# Mutations in a minibinder against a PqqD family protein

The target is the HPr-rel-A system PqqD family protein from *Rhodoferax koreense*.

Target sequence: MSLWSRAGSGEHVYREWPDEDHAVVYDAASGSTHLVELLGMEVLQLLESSPRTPAEIAEVLAARFDEQDGPAIVEYIKTTLLQLQDAGLVVSKSL

Starting binder sequence: MKEYRQAKFTYEGKTFTIEVPKEATEEDFREALREAIEEDPDVEIEEKVIEFAAAFMKEQVEKYQ

Folding the sequences together gives this model.
Amino acid sequence: MSLWSRAGSGEHVYREWPDEDHAVVYDAASGSTHLVELLGMEVLQLLESSPRTPAEIAEVLAARFDEQDGPAIVEYIKTTLLQLQDAGLVVSKSL
Amino acid sequence: MKEYRQAKFTYEGKTFTIEVPKEATEEDFREALREAIEEDPDVEIEEKVIEFAAAFMKEQVEKYQ
Repeated sequence: MSLWSRAGSGEHVYREWPDEDHAVVYDAASGSTHLVELLGMEVLQLLESSPRTPAEIAEVLAARFDEQDGPAIVEYIKTTLLQLQDAGLVVSKSL
Repeated sequence: MKEYRQAKFTYEGKTFTIEVPKEATEEDFREALREAIEEDPDVEIEEKVIEFAAAFMKEQVEKYQ
């Protein structure tokens, strides 16, 4: 079980564009712009308020996955978190 | 000599660093992004995404840099 939190404390500026499944995130601390899936932006926004486990994230975002089962949603969230970690936007801690 | 600034764009785990003039236009950002991405044969990105990213990057660079 892993607890995920947002990396750093700098300002993030989010932008999505109409009818697309992507968003961009500007990390003012690093000066980097990241193209992420819309789910990645939603995950990041949840983590702005508090650390969460993949299961907790999946529970909050379950409505996005109308016809997917719970374990598949959790695995997709874990994949998203790993991508965000590779971009330096989140960190994890083993519980 | 013109002053240049760096901007970074990350897509699919890859980071592209571009250099643009201090007073870069949106087109300058698009061209720089296009060139950087074209140097990586494993990366495919739609032009509409380049256009959106370039406009956004210009806004943030002007605001924060």

Everything said here about structure and binding comes from computational prediction, not measurement.

## Round 1: Met57→Gln

The binder mutation Met57→Gln is predicted to impair binding. In the parent, the best design so far, Met57 on helix 2 rests against target Thr33, whereas the mutant cannot be placed reliably on the target. Glutamine is similar in length but polar, which suggests that this site prefers a nonpolar side chain.

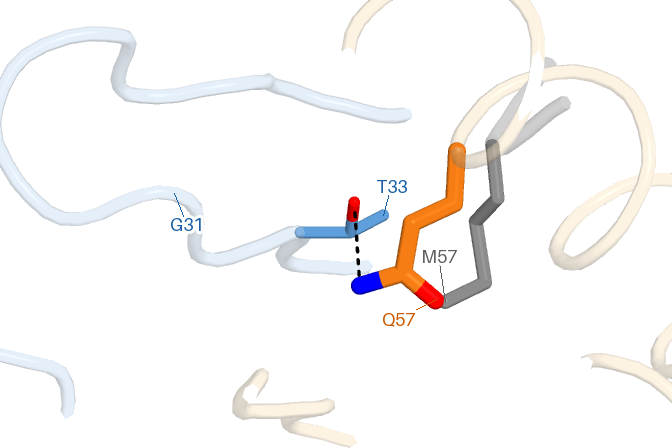
Met57→Gln beside target Gly31 and Thr33, with the old side chain in gray, the new one in orange and target residues in blue. These views use one predicted model apiece and draw its polar contacts as dashes; the text goes by what most predictions agree on, which may be fewer bonds.

## Round 2: Phe52→Leu/Phe56→Met

With Phe52→Leu/Phe56→Met, predicted affinity falls sharply. Both helix 2 rings contact target Arg15 and Val24; Phe52 also meets target Trp17, and Phe56 reaches target Val13, Tyr26 and Thr33. No dependable binding mode remains. Lost aromatic surface is a plausible cause, although neither mutation is isolated.

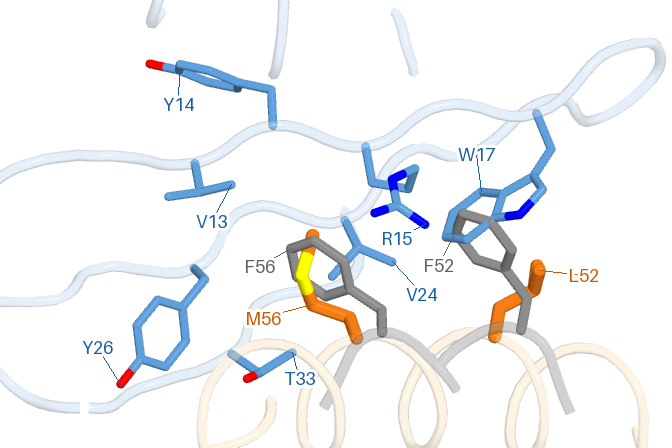
Phe52→Leu/Phe56→Met among target residues including Val13, Arg15, Trp17, Val24 and Tyr26.

## Round 3: Gln60→Tyr

Gln60→Tyr is predicted to impair binding severely. Gln60, on helix 2, lies against target Tyr26, and its replacement leaves the modelled complex uncertain. A bulky, rigid ring may fit poorly where a flexible chain is accommodated.

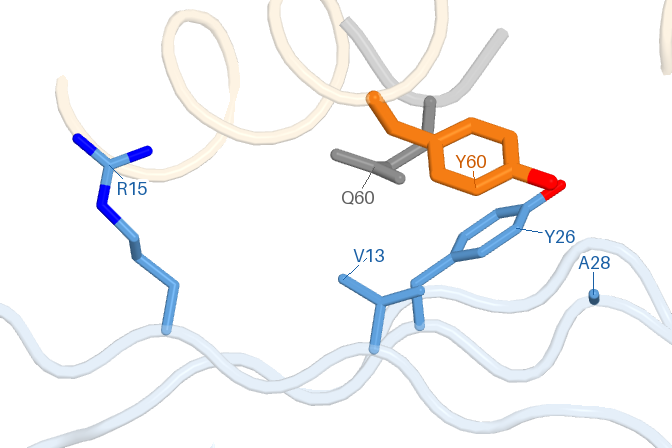
Gln60→Tyr near target Val13, Arg15, Tyr26 and Ala28.

## Round 4: Phe9→Tyr/Glu59→Asp

Phe9→Tyr/Glu59→Asp brings a large fall in predicted affinity. In the parent, Phe9 on strand 1 touches target Thr33 and Leu35, while Glu59 on helix 2 forms a salt bridge with target Arg15. The added hydroxyl may disturb packing, or the shorter acid may strain the bridge, but the mutant's placement is too doubtful to tell.

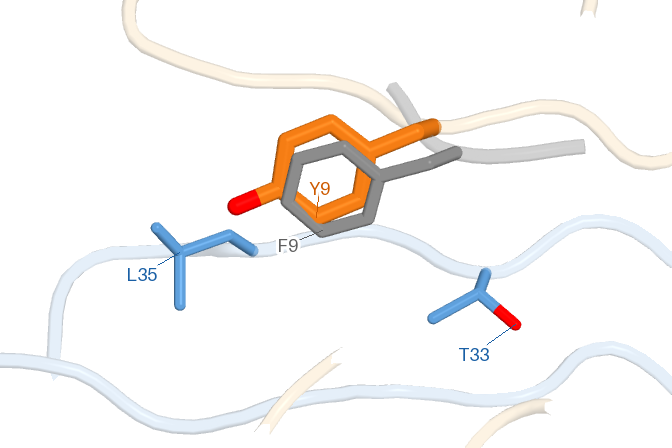
Phe9→Tyr with target Thr33 and Leu35.

## Round 5: Gln60→Met

Predicted affinity rises with Gln60→Met. Methionine keeps the contact with target Tyr26 and adds one with target Val13. A flexible, nonpolar chain probably suits this hydrophobic patch better than either an amide or a stiff ring. This design becomes the parent.

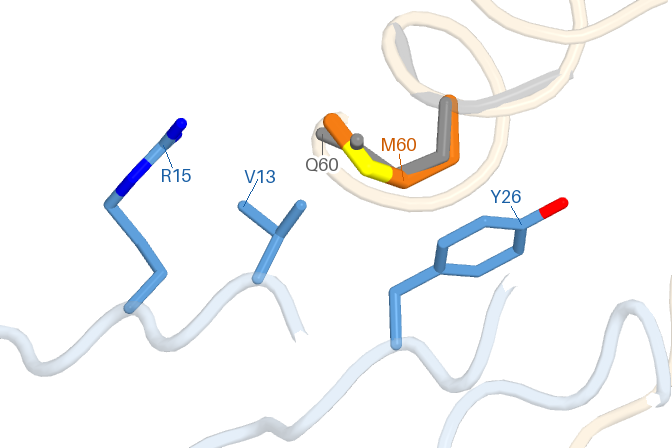
Gln60→Met beside target Val13, Arg15 and Tyr26.

## Round 6: Tyr11→Leu/Tyr64→Lys

Tyr11→Leu/Tyr64→Lys is predicted to impair binding greatly. Tyr11 on strand 1 contacts target Leu35, and Tyr64 on helix 2 lies against target Glu11, Val13, Tyr26 and Ala28, hydrogen-bonding to the glutamate. Without these rings, no clear docking emerges. Lysine could in principle pair with the glutamate, but presumably the new side chains cannot replace the lost packing.

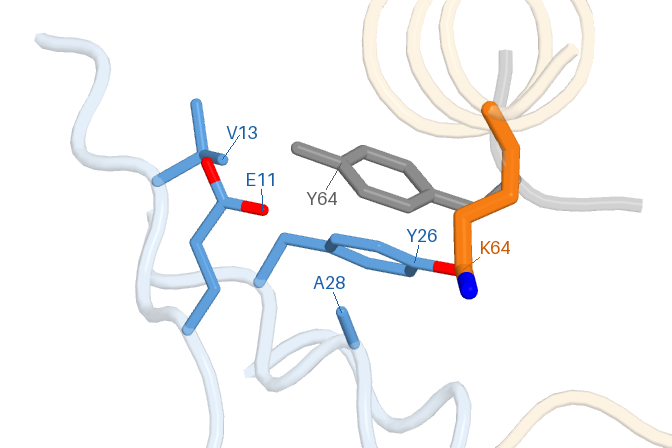
Tyr64→Lys near target Glu11, Val13, Tyr26 and Ala28.

## Round 7: Met57→Asn/Met60→Ala

Predicted affinity falls steeply with Met57→Asn/Met60→Ala. The parent's methionines cover target Thr33, Val13 and Tyr26, and the mutant has no well-defined bound position. A short amide and a methyl group likely offer too little nonpolar surface.

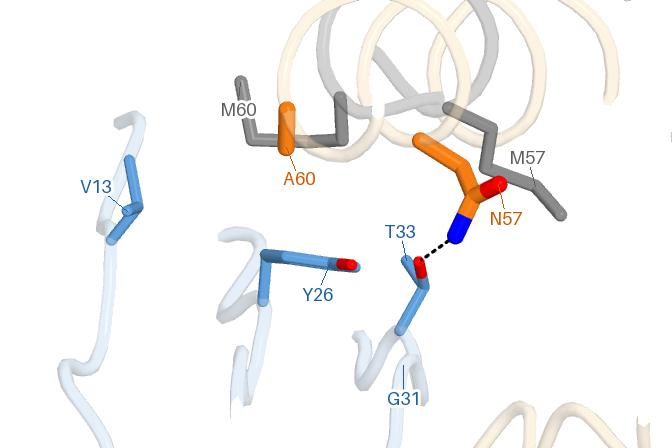
Met57→Asn/Met60→Ala with target Val13, Tyr26, Gly31 and Thr33.

## Round 8: Met57→Asp/Glu59→Lys

Met57→Asp/Glu59→Lys is predicted to impair binding strongly. It puts a charge where methionine meets target Thr33 and turns the acidic partner of target Arg15 into a base. The resulting complex is unreliable, but charge burial and repulsion could both contribute.

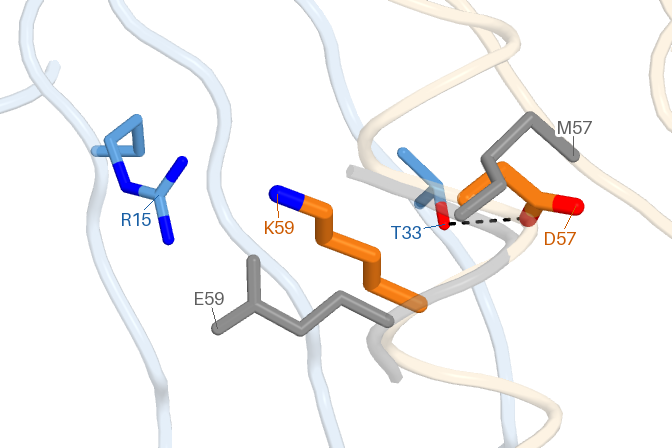
Met57→Asp/Glu59→Lys beside target Arg15 and Thr33.

## Round 9: Val49→Glu/Phe52→Leu

Val49→Glu/Phe52→Leu is predicted to improve binding. On helix 2, Val49 touches target Trp17 and Leu35, whereas Glu49 lies against target His22 and hydrogen-bonds to it. Leu52 retains target Trp17 but exchanges target Arg15 and Val24 for Glu20. The new hydrogen bond may outweigh the lost packing, though either mutation could be responsible. Both pass into the parent. Because leucine is acceptable here, Phe56→Met becomes the likelier source of the loss in round 2.

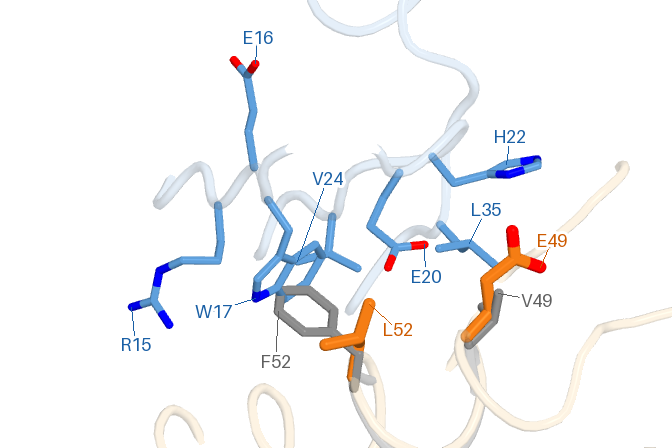
Val49→Glu/Phe52→Leu among target residues including Trp17, Glu20, His22, Val24 and Leu35.

## Round 10: Lys8→Met/Leu52→Phe

With Lys8→Met/Leu52→Phe, predicted affinity falls. Met8 on strand 1 preserves lysine's contact with target Ser32 and its backbone hydrogen bond to target Thr33. Phe52, like leucine, meets target Trp17 and Glu20. Binder Phe9 even gains a contact with target Thr33, and binder Thr10 a hydrogen bond to target His34, so the contacts do not explain the decline.

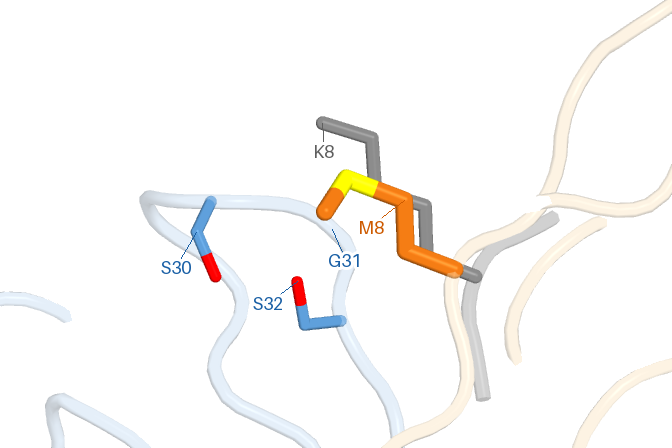
Lys8→Met near target Ser30, Gly31 and Ser32.

## Round 11: Ile45→Thr/Lys48→Glu

A large fall in predicted affinity follows Ile45→Thr/Lys48→Glu. Loop residue Ile45 leans on target Leu35, a contact that threonine does not maintain. Position 48 on helix 2 stays against target Glu20 but now shares its negative charge. Repulsion and lost hydrophobic contact probably outweigh the gains at binder Phe9 and Thr10, which recur from round 10.

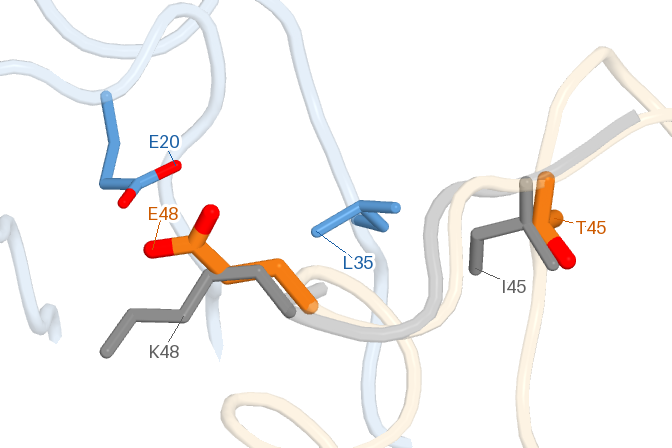
Ile45→Thr/Lys48→Glu with target Glu20 and Leu35.

## Round 12: Glu59→Asp

On its own, Glu59→Asp is predicted to impair binding. The salt bridge to target Arg15 persists, so charge pairing alone does not account for the difference. Aspartate, one methylene shorter, may reach the arginine with poorer geometry.

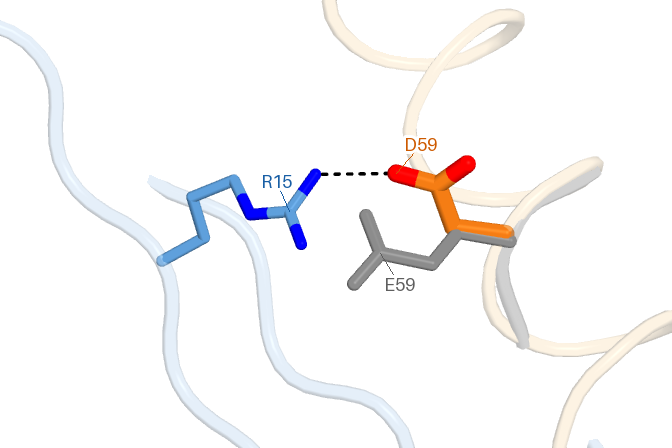
Glu59→Asp beside target Arg15.

## Round 13: Met57→Leu/Met60→Leu

Predicted affinity falls markedly with Met57→Leu/Met60→Leu. Where the methionines sit against target Thr33, Val13 and Tyr26, the leucines yield no trustworthy arrangement. Hydrophobicity alone appears insufficient, and at least one position may need methionine's longer, unbranched shape.

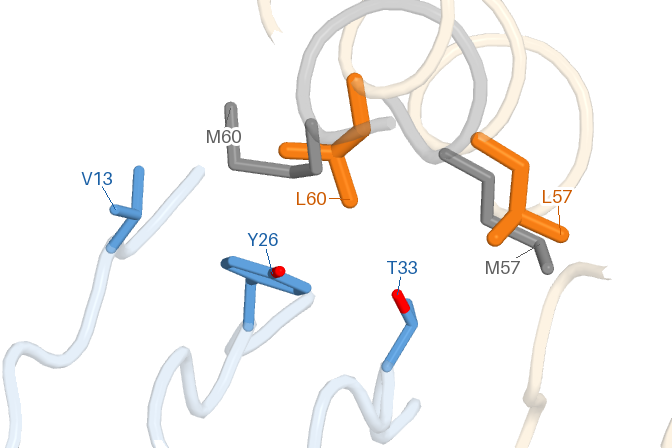
Met57→Leu/Met60→Leu near target Val13, Tyr26 and Thr33.

## Round 14: Leu52→Phe/Met60→Leu

Leu52→Phe/Met60→Leu is predicted to impair binding severely. Phe52 still meets target Trp17 and Glu20, Leu60 still meets target Val13 and Tyr26, and binder Phe9 gains target Thr33, so the contacts reveal no cause. The loss exceeds that of round 10, which also restores Phe52, hinting that leucine fits position 60 poorly.

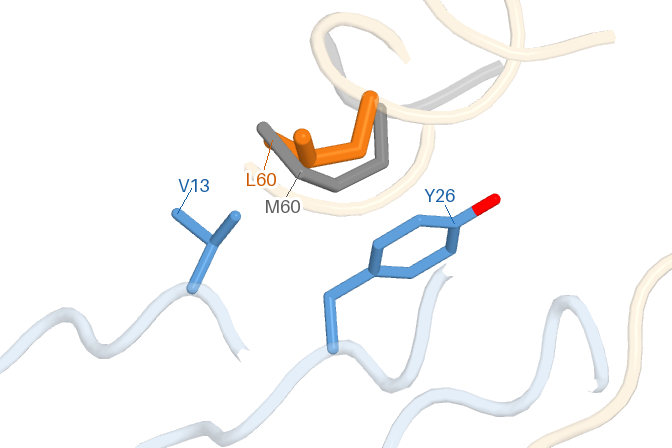
Met60→Leu with target Val13 and Tyr26.

## Round 15: Thr10→Asn/Arg34→Lys

With Thr10→Asn/Arg34→Lys, predicted affinity rises. Asn10 on strand 1 keeps threonine's backbone hydrogen bonds to target Thr33 and Leu35 and its contact with target His34. Binder position 34, on helix 1, has no persistent target contact with either side chain. Elsewhere, binder Tyr11 gains a hydrogen bond to target His22, while binder Lys48 largely withdraws from target Glu20. A small adjustment of the strand may explain the benefit, but neither mutation is tested alone. Both enter the parent.

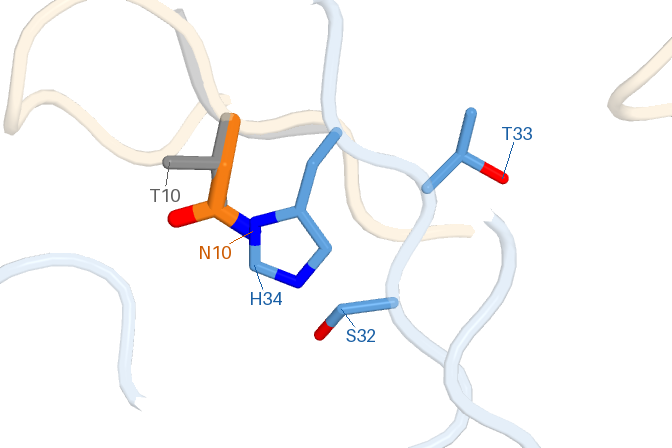
Thr10→Asn beside target Ser32, Thr33 and His34.

## Round 16: Ala53→Ser/Gln65→Trp

Predicted affinity falls sharply with Ala53→Ser/Gln65→Trp. Ala53 on helix 2 only grazes target Val24, and serine also brushes target Leu35. The terminal Gln65 skims target Tyr26 and Gly31, while tryptophan skims only the tyrosine. Binder Asn10 gains a hydrogen bond to the backbone of target Thr33, but binder Tyr11 loses its bond to target His22, and binder Tyr64 its packing against target Glu11. The damage may therefore be indirect.

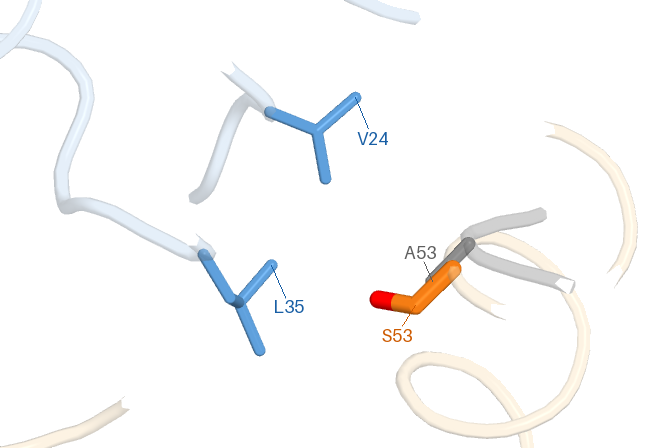
Ala53→Ser near target Val24 and Leu35.

## Round 17: Asp42→Gly/Lys48→Arg

Asp42→Gly/Lys48→Arg leaves predicted affinity essentially unchanged. Loop position 42 makes no lasting target contact before or after. Arg48 turns a marginal contact with target Glu20 into close packing and a salt bridge, and binder Asn10 gains a hydrogen bond to target His34. These additions may be worth little, or glycine's flexibility may offset them. The parent is retained.

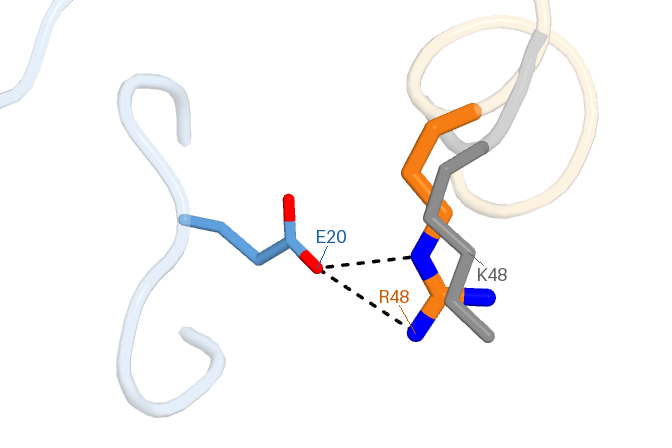
Lys48→Arg beside target Glu20.

## Thr10→Asn/Arg34→Lys/Val49→Glu/Phe52→Leu/Gln60→Met

The best design is that of round 15, which also carries the mutations of rounds 5 and 9. Its predicted affinity is far above that of the starting binder, and its interface is modelled with confidence.

Final binder sequence: MKEYRQAKFNYEGKTFTIEVPKEATEEDFREALKEAIEEDPDVEIEEKEIELAAAFMKEMVEKYQ

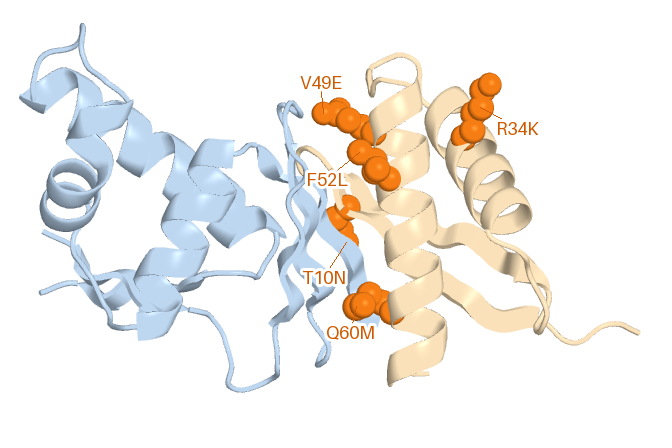
The whole final complex, with the target in pale blue, the binder in pale orange and side chains that differ from the start as orange spheres.

## What the target wants from a binder

The predictions favor a binder that pairs one strand with the target's sheet and lays a helix across its face. Binder positions 8 and 10 supply backbone hydrogen bonds to target Thr33 and Leu35, and binder Phe9, Tyr11 and Ile45 gather around that leucine.

On helix 2, the favored arrangement has aromatic Phe56 and Tyr64 and flexible, nonpolar Met57 and Met60 covering target Val13, Val24, Tyr26 and Thr33, with Leu52 against target Trp17. Polar contacts complete it: binder Glu49 and Tyr11 hydrogen-bond to target His22, and binder Tyr64 to target Glu11. Opposite target Arg15, position 59 does better with glutamate than with aspartate.

Single mutations argue against glutamine at binder position 57 and tyrosine at 60. Paired mutations caution, less conclusively, against short or branched replacements for the methionines, removing the rings at 11, 56 and 64, reversing the charge at 48 or 59, and adding polarity at 45 and 53 or bulk at 65. Charge alone is an imperfect guide to predicted affinity: binder Glu49 is tolerated near target Glu20, and the design that adds a salt bridge to that same residue gains nothing overall.